The target is an SCP domain-containing protein from a flowering plant, shown as a sequence that may be just one of its domains: MTFPCLACLILPLNAQDSPQDYLNAHNQARAAVGVGPMTWDNKVAAFAQNYASQRAGDCNLVHSSNRPYGENLAKSSGDLSGKDAVKLWVDEKAFYDYNSNSCAAGKQCGHYTQVVWRNSVRLGCAKVKCNNGGTFIGCNYDPPGNFVGQRPY

The starting design is a 69-residue minibinder: QSDPFIVLNEDNRGKDPEAQRANYRYMKRVLKVLRDRIERGEDSPALRREYEIRKRLIEEAKRYLEKLQ

Folding the sequences together gives this model.
Amino acid sequence: MTFPCLACLILPLNAQDSPQDYLNAHNQARAAVGVGPMTWDNKVAAFAQNYASQRAGDCNLVHSSNRPYGENLAKSSGDLSGKDAVKLWVDEKAFYDYNSNSCAAGKQCGHYTQVVWRNSVRLGCAKVKCNNGGTFIGCNYDPPGNFVGQRPY
Amino acid sequence: QSDPFIVLNEDNRGKDPEAQRANYRYMKRVLKVLRDRIERGEDSPALRREYEIRKRLIEEAKRYLEKLQ
Repeated sequence: MTFPCLACLILPLNAQDSPQDYLNAHNQARAAVGVGPMTWDNKVAAFAQNYASQRAGDCNLVHSSNRPYGENLAKSSGDLSGKDAVKLWVDEKAFYDYNSNSCAAGKQCGHYTQVVWRNSVRLGCAKVKCNNGGTFIGCNYDPPGNFVGQRPY
Repeated sequence: QSDPFIVLNEDNRGKDPEAQRANYRYMKRVLKVLRDRIERGEDSPALRREYEIRKRLIEEAKRYLEKLQ
């Protein structure tokens, strides 16, 4: 007689798509600029999951409509981890000038500024596999950030 | 590992004057909460620093709103 496989009850520790993986990546970037941590919010995450599921058919990188949240999106033609999506957003810091609250010409900074937005305190994210084999990732932020004319922190 | 193309997170709500005013009111409510905590005796250097940062951000938002008028 064999005992039940205990290893079958252990989830992969390095999936890099868990709520804690998204939170850790956000909160590391926030700590680097003196901004308090976000917490995971199931209502925000349900919104993110529902929207990502709507996009699975076409994988189009299109923002949701009529949302009460801020929103960061990413896609890949193959796999993309939640942790790596957040890293791509945070890497825009290299183009952001805090003193002028501006972004280098021809670059994007709005994903980074939303990640470190002081007043955004609730996070929810989702990842789906697209019909074409690619990956769609979205995070939503409550309250929303990226108000024109305001610094993120 | 892949082509992680990221589209701009252009939140058009931030350009709407009504949304801007609502956000300003929210920032003021947060500042009041921090002031009340300090007055209740939760006074620390970290809490005081947070209060001053948020005051500065509120003044910046106020200047932007004045330009919209």

The site has two parts. The binder's N-terminal loop lies along target His63, Leu88, Trp89 and His111, while its two helices cover target loops bearing Arg118, Asn119 and the stretch from Pro143 to Tyr153. All structures and binding outcomes here come from computation, not measurement.

## Position 50

The first variant has phenylalanine in place of Glu50, a residue of the binder's second helix that forms a salt bridge with target Arg118. With this mutation, the binder is predicted to bind far more loosely. No reliable pose emerges, but removing the arginine's charge partner is a plausible cause. The starting sequence remains the working design.

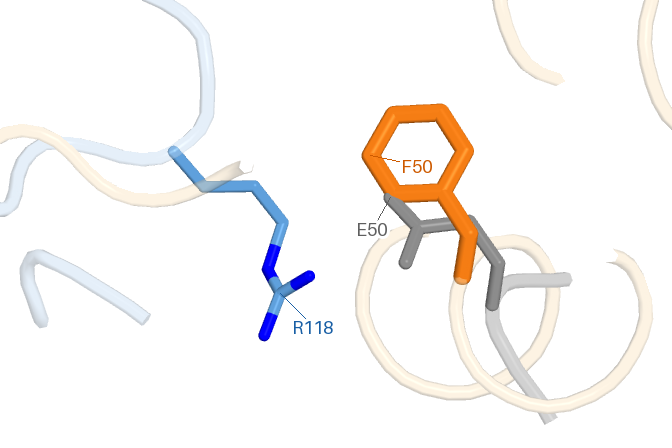
Phenylalanine in place of Glu50, overlaid on the earlier pose beside target Arg118, with the old side chain gray, the new one orange and the target blue. Only one of the repeated predictions is pictured each time, with dashes for its possible hydrogen bonds; some don't hold up in repeat predictions, and the text doesn't count them.

## Position 20

Histidine goes in place of Gln20, which, from the first helix, rests against target Phe147 and hydrogen bonds to Gln150 and the Val148 backbone. Judged against the working design, the mutation confers essentially no change in predicted binding, and it is not kept. Histidine retains only the Phe147 contact, suggesting that the two hydrogen bonds add little.

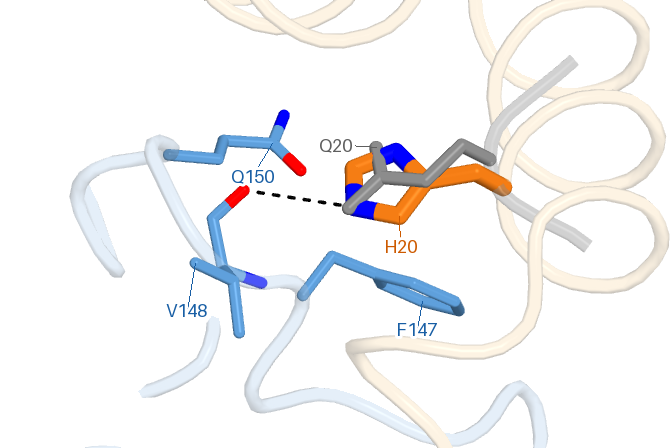
Histidine in place of Gln20, with target Phe147, Val148 and Gln150.

## Positions 15 and 57

Valine goes in place of both Lys15, a loop residue lying against target Val148, and Leu57, which reaches target Tyr153 from the second helix. The variant is predicted to engage the target much less strongly and is dropped. It has no dependable pose. The shorter side chains may fall short of their partners, though neither mutation can be singled out.

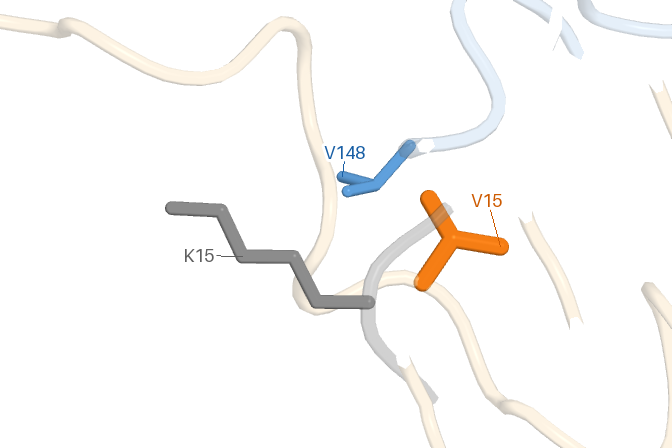
Valine in place of Lys15, overlaid on the earlier pose near target Val148.

## Positions 6 and 57

This variant has alanine in place of Ile6, which nestles against target Trp89 and His111, and methionine in place of Leu57, the neighbor of target Tyr153. Its predicted affinity comes out behind the working design's, so it is set aside. Alanine only grazes the target, and methionine contacts Arg118 instead. Lost hydrophobic burial at position 6 is a reasonable explanation, but methionine may contribute.

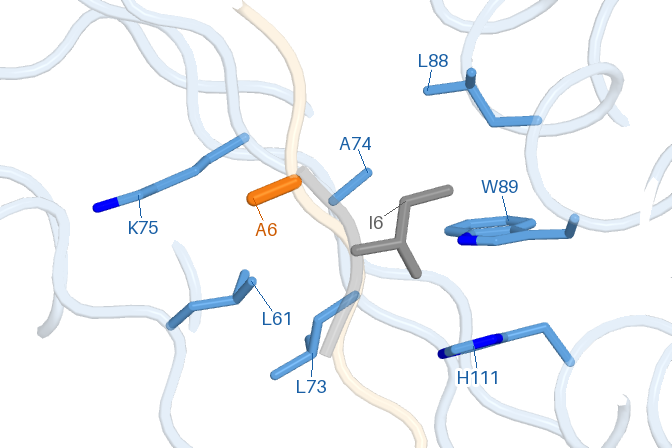
Alanine in place of Ile6, with target residues including Leu88, Trp89 and His111.

## Position 7

Aspartate goes in place of Val7, a loop residue that only brushes target Leu61, Gln108 and His111. With this mutation, the binder is predicted to bind more tightly. Asp7 hydrogen bonds to target His63, His111 and the Leu73 backbone, and its own backbone bonds to Gln108. A small carboxylate probably satisfies polar groups that valine cannot, outweighing the bonds that binder Gln20 and Asn23 lose to target Gln150. This variant becomes the working design.

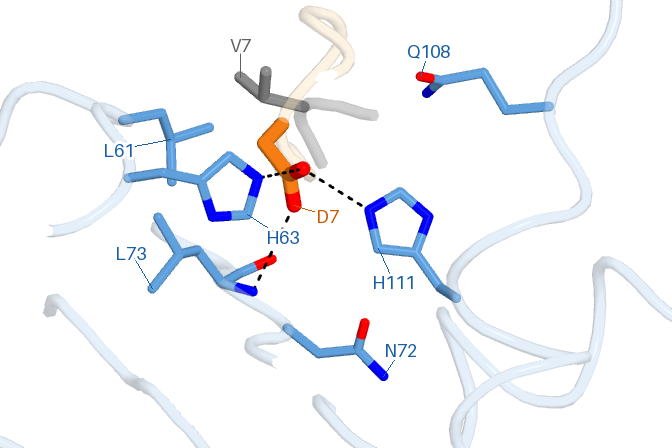
Aspartate in place of Val7, with target residues including His63, Leu73, Gln108 and His111.

## Position 5

Glycine goes in place of Phe5, which leans on target Lys75 and shares a backbone hydrogen bond with it. Judged against the working design, the mutation leaves predicted binding about the same, and Phe5 stays. The backbone bond survives, so the main chain seems to matter more here than the ring.

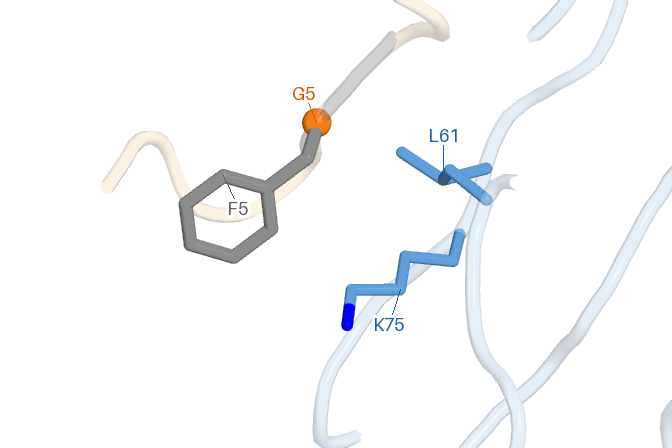
Glycine in place of Phe5, with target Leu61 and Lys75.

## Positions 3 and 19

The mutations are proline in place of Asp3, now lightly touching target Lys75 to Ser77, and arginine in place of Ala19, which skims target Phe147. The variant is predicted to engage the target far less strongly and is discarded. Proline makes no lasting contact and arginine gains none. The pose shifts, and binder Met27 and Leu57 lose packing against target Gln150 and Tyr153. Either mutation could be responsible.

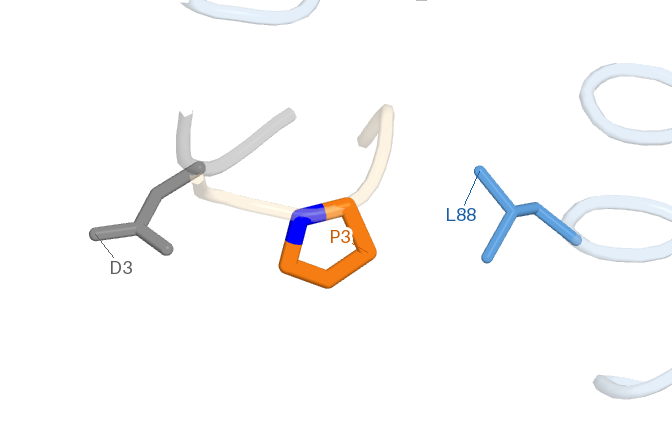
Proline in place of Asp3, with the old binder overlaid on the new pose and target Leu88 drawn.

## Positions 3 and 6

Proline in place of Asp3, at the edge of the site, is now paired with glycine in place of Ile6, which sits against target Leu88, Trp89 and His111. Predicted affinity comes out behind, and the working design stands. Neither new residue holds a contact, and binder Asp7 loses its bonds to target Leu73 and Gln108. As with alanine, trimming Ile6 may unseat the loop, although proline clouds the comparison.

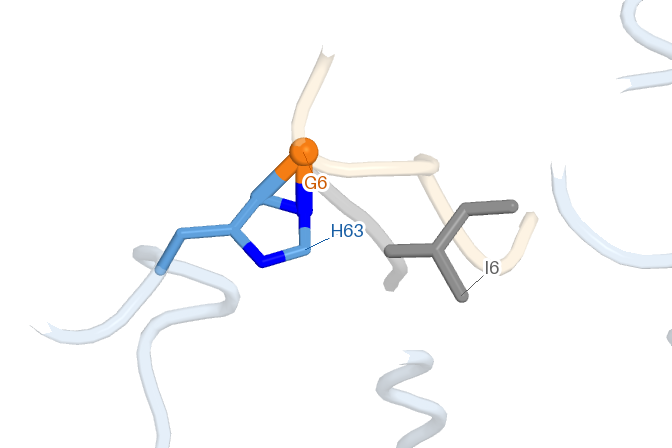
Glycine in place of Ile6, with the old binder overlaid on the new pose and target His63 drawn.

## Positions 54 and 56

On the second helix, valine goes in place of Arg54, which lies along target Arg118 and hydrogen bonds to Asn119. Serine goes in place of Arg56, which bonds to target Tyr98 and the Tyr153 backbone. With these mutations, the binder is predicted to bind far more loosely, and neither is kept. Both new residues lose steady contact, probably because they are too short to reach the polar partners.

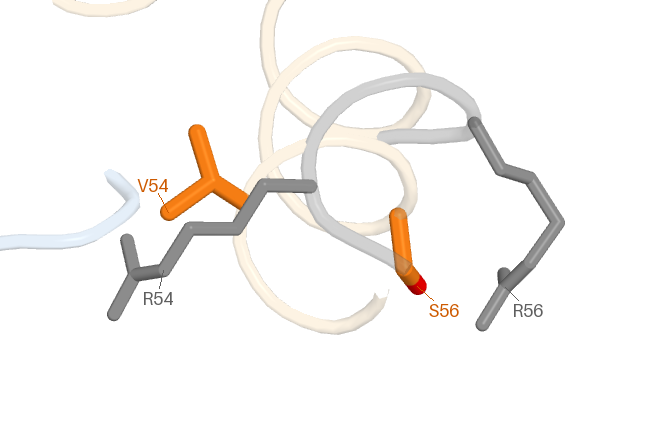
Valine and serine in place of Arg54 and Arg56, with the old binder overlaid on the new pose and no target residue near enough to draw.

## Positions 8 and 60

Asparagine goes in place of Leu8, now just skimming target Gln108, and methionine in place of Glu60, which forms a salt bridge with target Arg151 and bonds to its backbone. Judged against the working design, the pair confers diminished predicted binding and is dropped. Asn8 remains marginal, while Met60 keeps only the packing against Arg151. The lost polar pairing is the likelier cause, though it is not isolated.

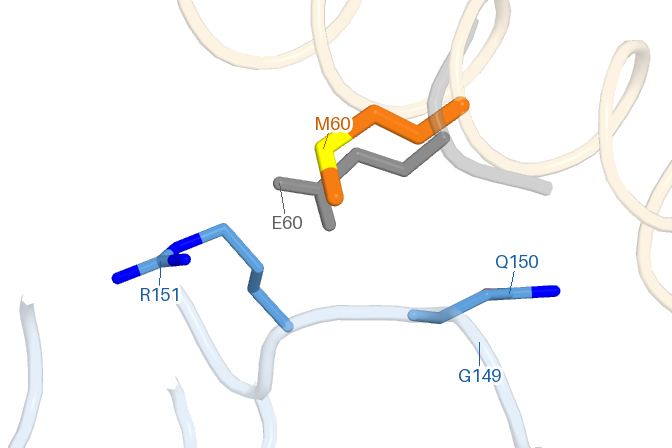
Methionine in place of Glu60, with target Gly149, Gln150 and Arg151.

## Position 54

Phenylalanine goes in place of Arg54, the partner of target Arg118 and Asn119. The variant is predicted to engage the target less strongly and is not retained. The ring touches both residues but cannot hydrogen bond to Asn119, and binder Leu57 loses its packing. Bulk alone appears insufficient here.

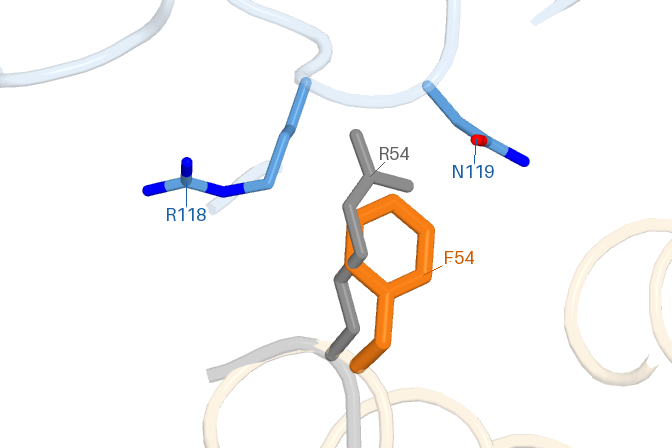
Phenylalanine in place of Arg54, with target Arg118 and Asn119.

## Position 50 again

Asparagine goes in place of Glu50, which pairs with target Arg118. The variant's predicted affinity comes out behind, so Glu50 stays. Shorter and uncharged, asparagine scarcely reaches the arginine. Together with the phenylalanine result, this suggests that the salt bridge itself matters.

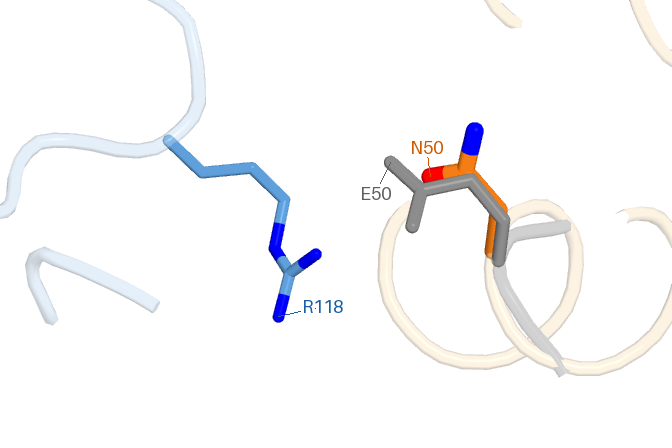
Asparagine in place of Glu50, with target Arg118.

## Positions 19 and 60

This variant has isoleucine in place of Ala19, at the fringe of target Phe147, and leucine in place of Glu60, the charge partner of target Arg151. With these mutations, the binder is predicted to bind much more loosely, and both are discarded. No trustworthy pose is found. Losing the salt bridge would fit the methionine variant, but crowding at position 19 is also possible.

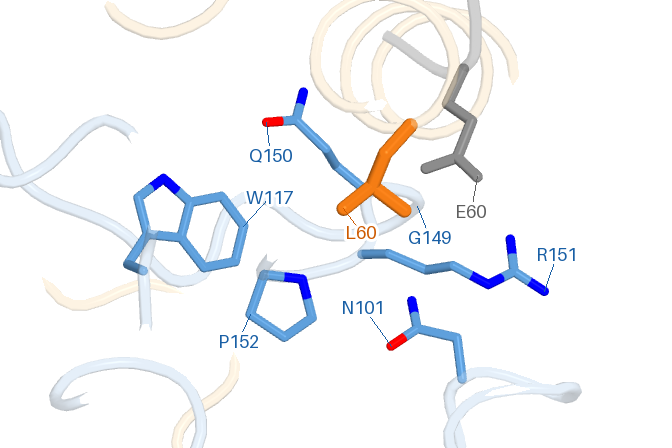
Leucine in place of Glu60, overlaid on the earlier pose among target residues including Gln150 and Arg151.

## Positions 9 and 54

Aspartate goes in place of Asn9, a loop residue grazing target His63 and Gln108, and histidine in place of Arg54, which contacts target Arg118 and Asn119. Judged against the working design, the pair confers improved predicted binding, and both join Asp7 in the working design. The Asp9 backbone bonds to target Gln108, and binder Asn23 regains its bond to Gln150. Unlike valine or phenylalanine, His54 preserves the Asn119 hydrogen bond, and it may also ease repulsion from Arg118. The credit cannot be divided between the mutations.

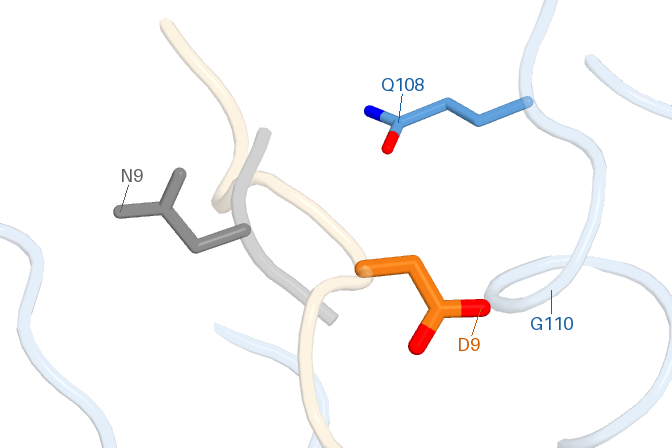
Aspartate in place of Asn9, with the old binder overlaid on the new pose and target Gln108 and Gly110 drawn.

## Positions 3 and 20

Tyrosine goes in place of Asp3, which now hydrogen bonds to target Ser76 and Ser77, and histidine in place of Gln20, which contacts target Phe147 and Val148. The variant is predicted to engage the target far less strongly and is set aside. Tyr3 keeps only a backbone bond to Ser77, while His20 rests on Phe147 and Val148. Since His20 alone was neutral in an earlier background, suspicion falls mainly on the loss of Asp3.

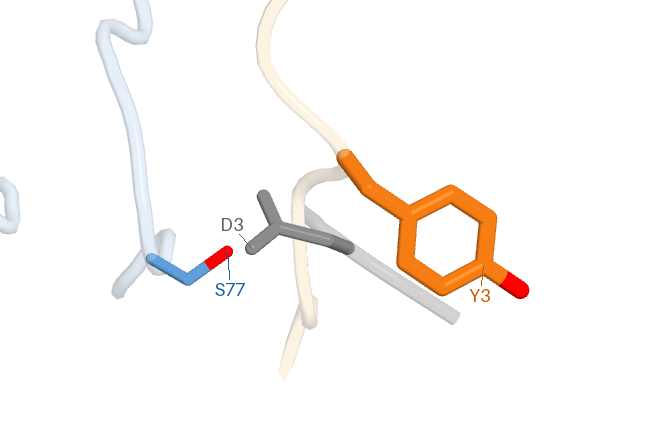
Tyrosine in place of Asp3, with the old binder overlaid on the new pose and target Ser77 drawn.

## Positions 11 and 57

Asparagine goes in place of Asp11, a loop residue now forming a salt bridge with target Arg67, and isoleucine in place of Leu57, which now lies against target Arg151. Predicted affinity comes out behind, and neither is kept. Asn11 only brushes target Asn146 and Val148, and Ile57 contacts Gln150 instead. Either the lost charge pair or the altered packing could explain the decline.

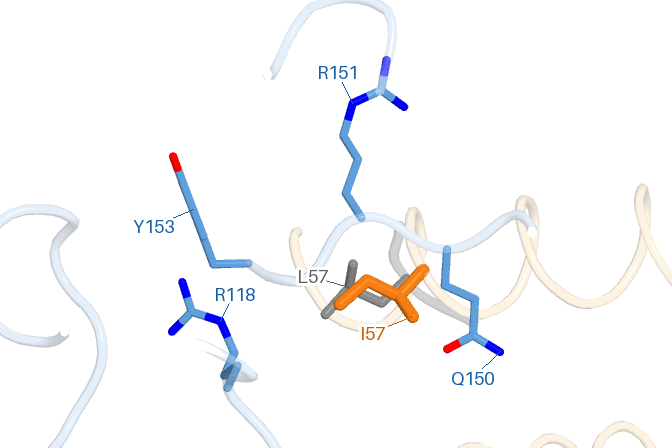
Isoleucine in place of Leu57, with target Arg118, Gln150, Arg151 and Tyr153.

## What the target asks of a binder

The best design carries Asp7, Asp9 and His54, and is predicted to bind far better than the start, with a confidently modelled interface: QSDPFIDLDEDNRGKDPEAQRANYRYMKRVLKVLRDRIERGEDSPALRREYEIHKRLIEEAKRYLEKLQ

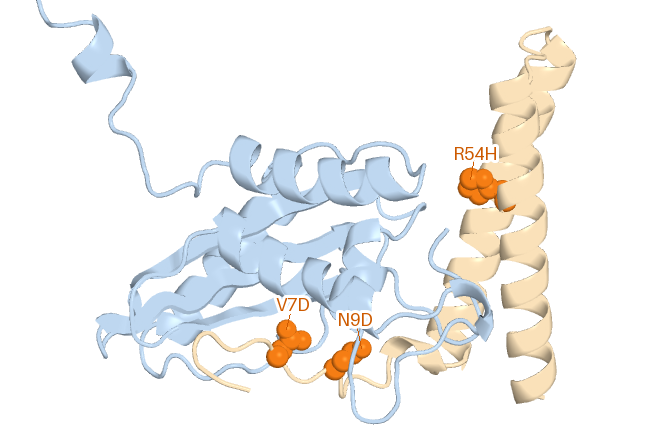
The final complex, with the target pale blue, the binder pale orange and the side chains that differ from the start as orange spheres.

In the binder's loop, the predictions favor aspartate at position 7, between target His63 and His111, the only mutation that helps when tested alone. Evidence from paired mutations also supports a bulky hydrophobic residue at 6 against target Leu88 and Trp89, and aspartates at 3, 9 and 11, beside target Ser77, Gln108 and Arg67 respectively. Positions 5 and 20 each tolerate the single substitution tried alone.

On the second helix, the predictions favor glutamate at 50, facing target Arg118, and a hydrogen-bonding side chain such as histidine at 54, facing target Asn119. More tentatively, they favor keeping Arg56 for target Tyr98, and Leu57 and Glu60 for target Arg151. They argue against neutralizing the acidic partners of the target's arginines, shrinking Ile6, or trading hydrogen bonds on this helix for hydrophobic bulk.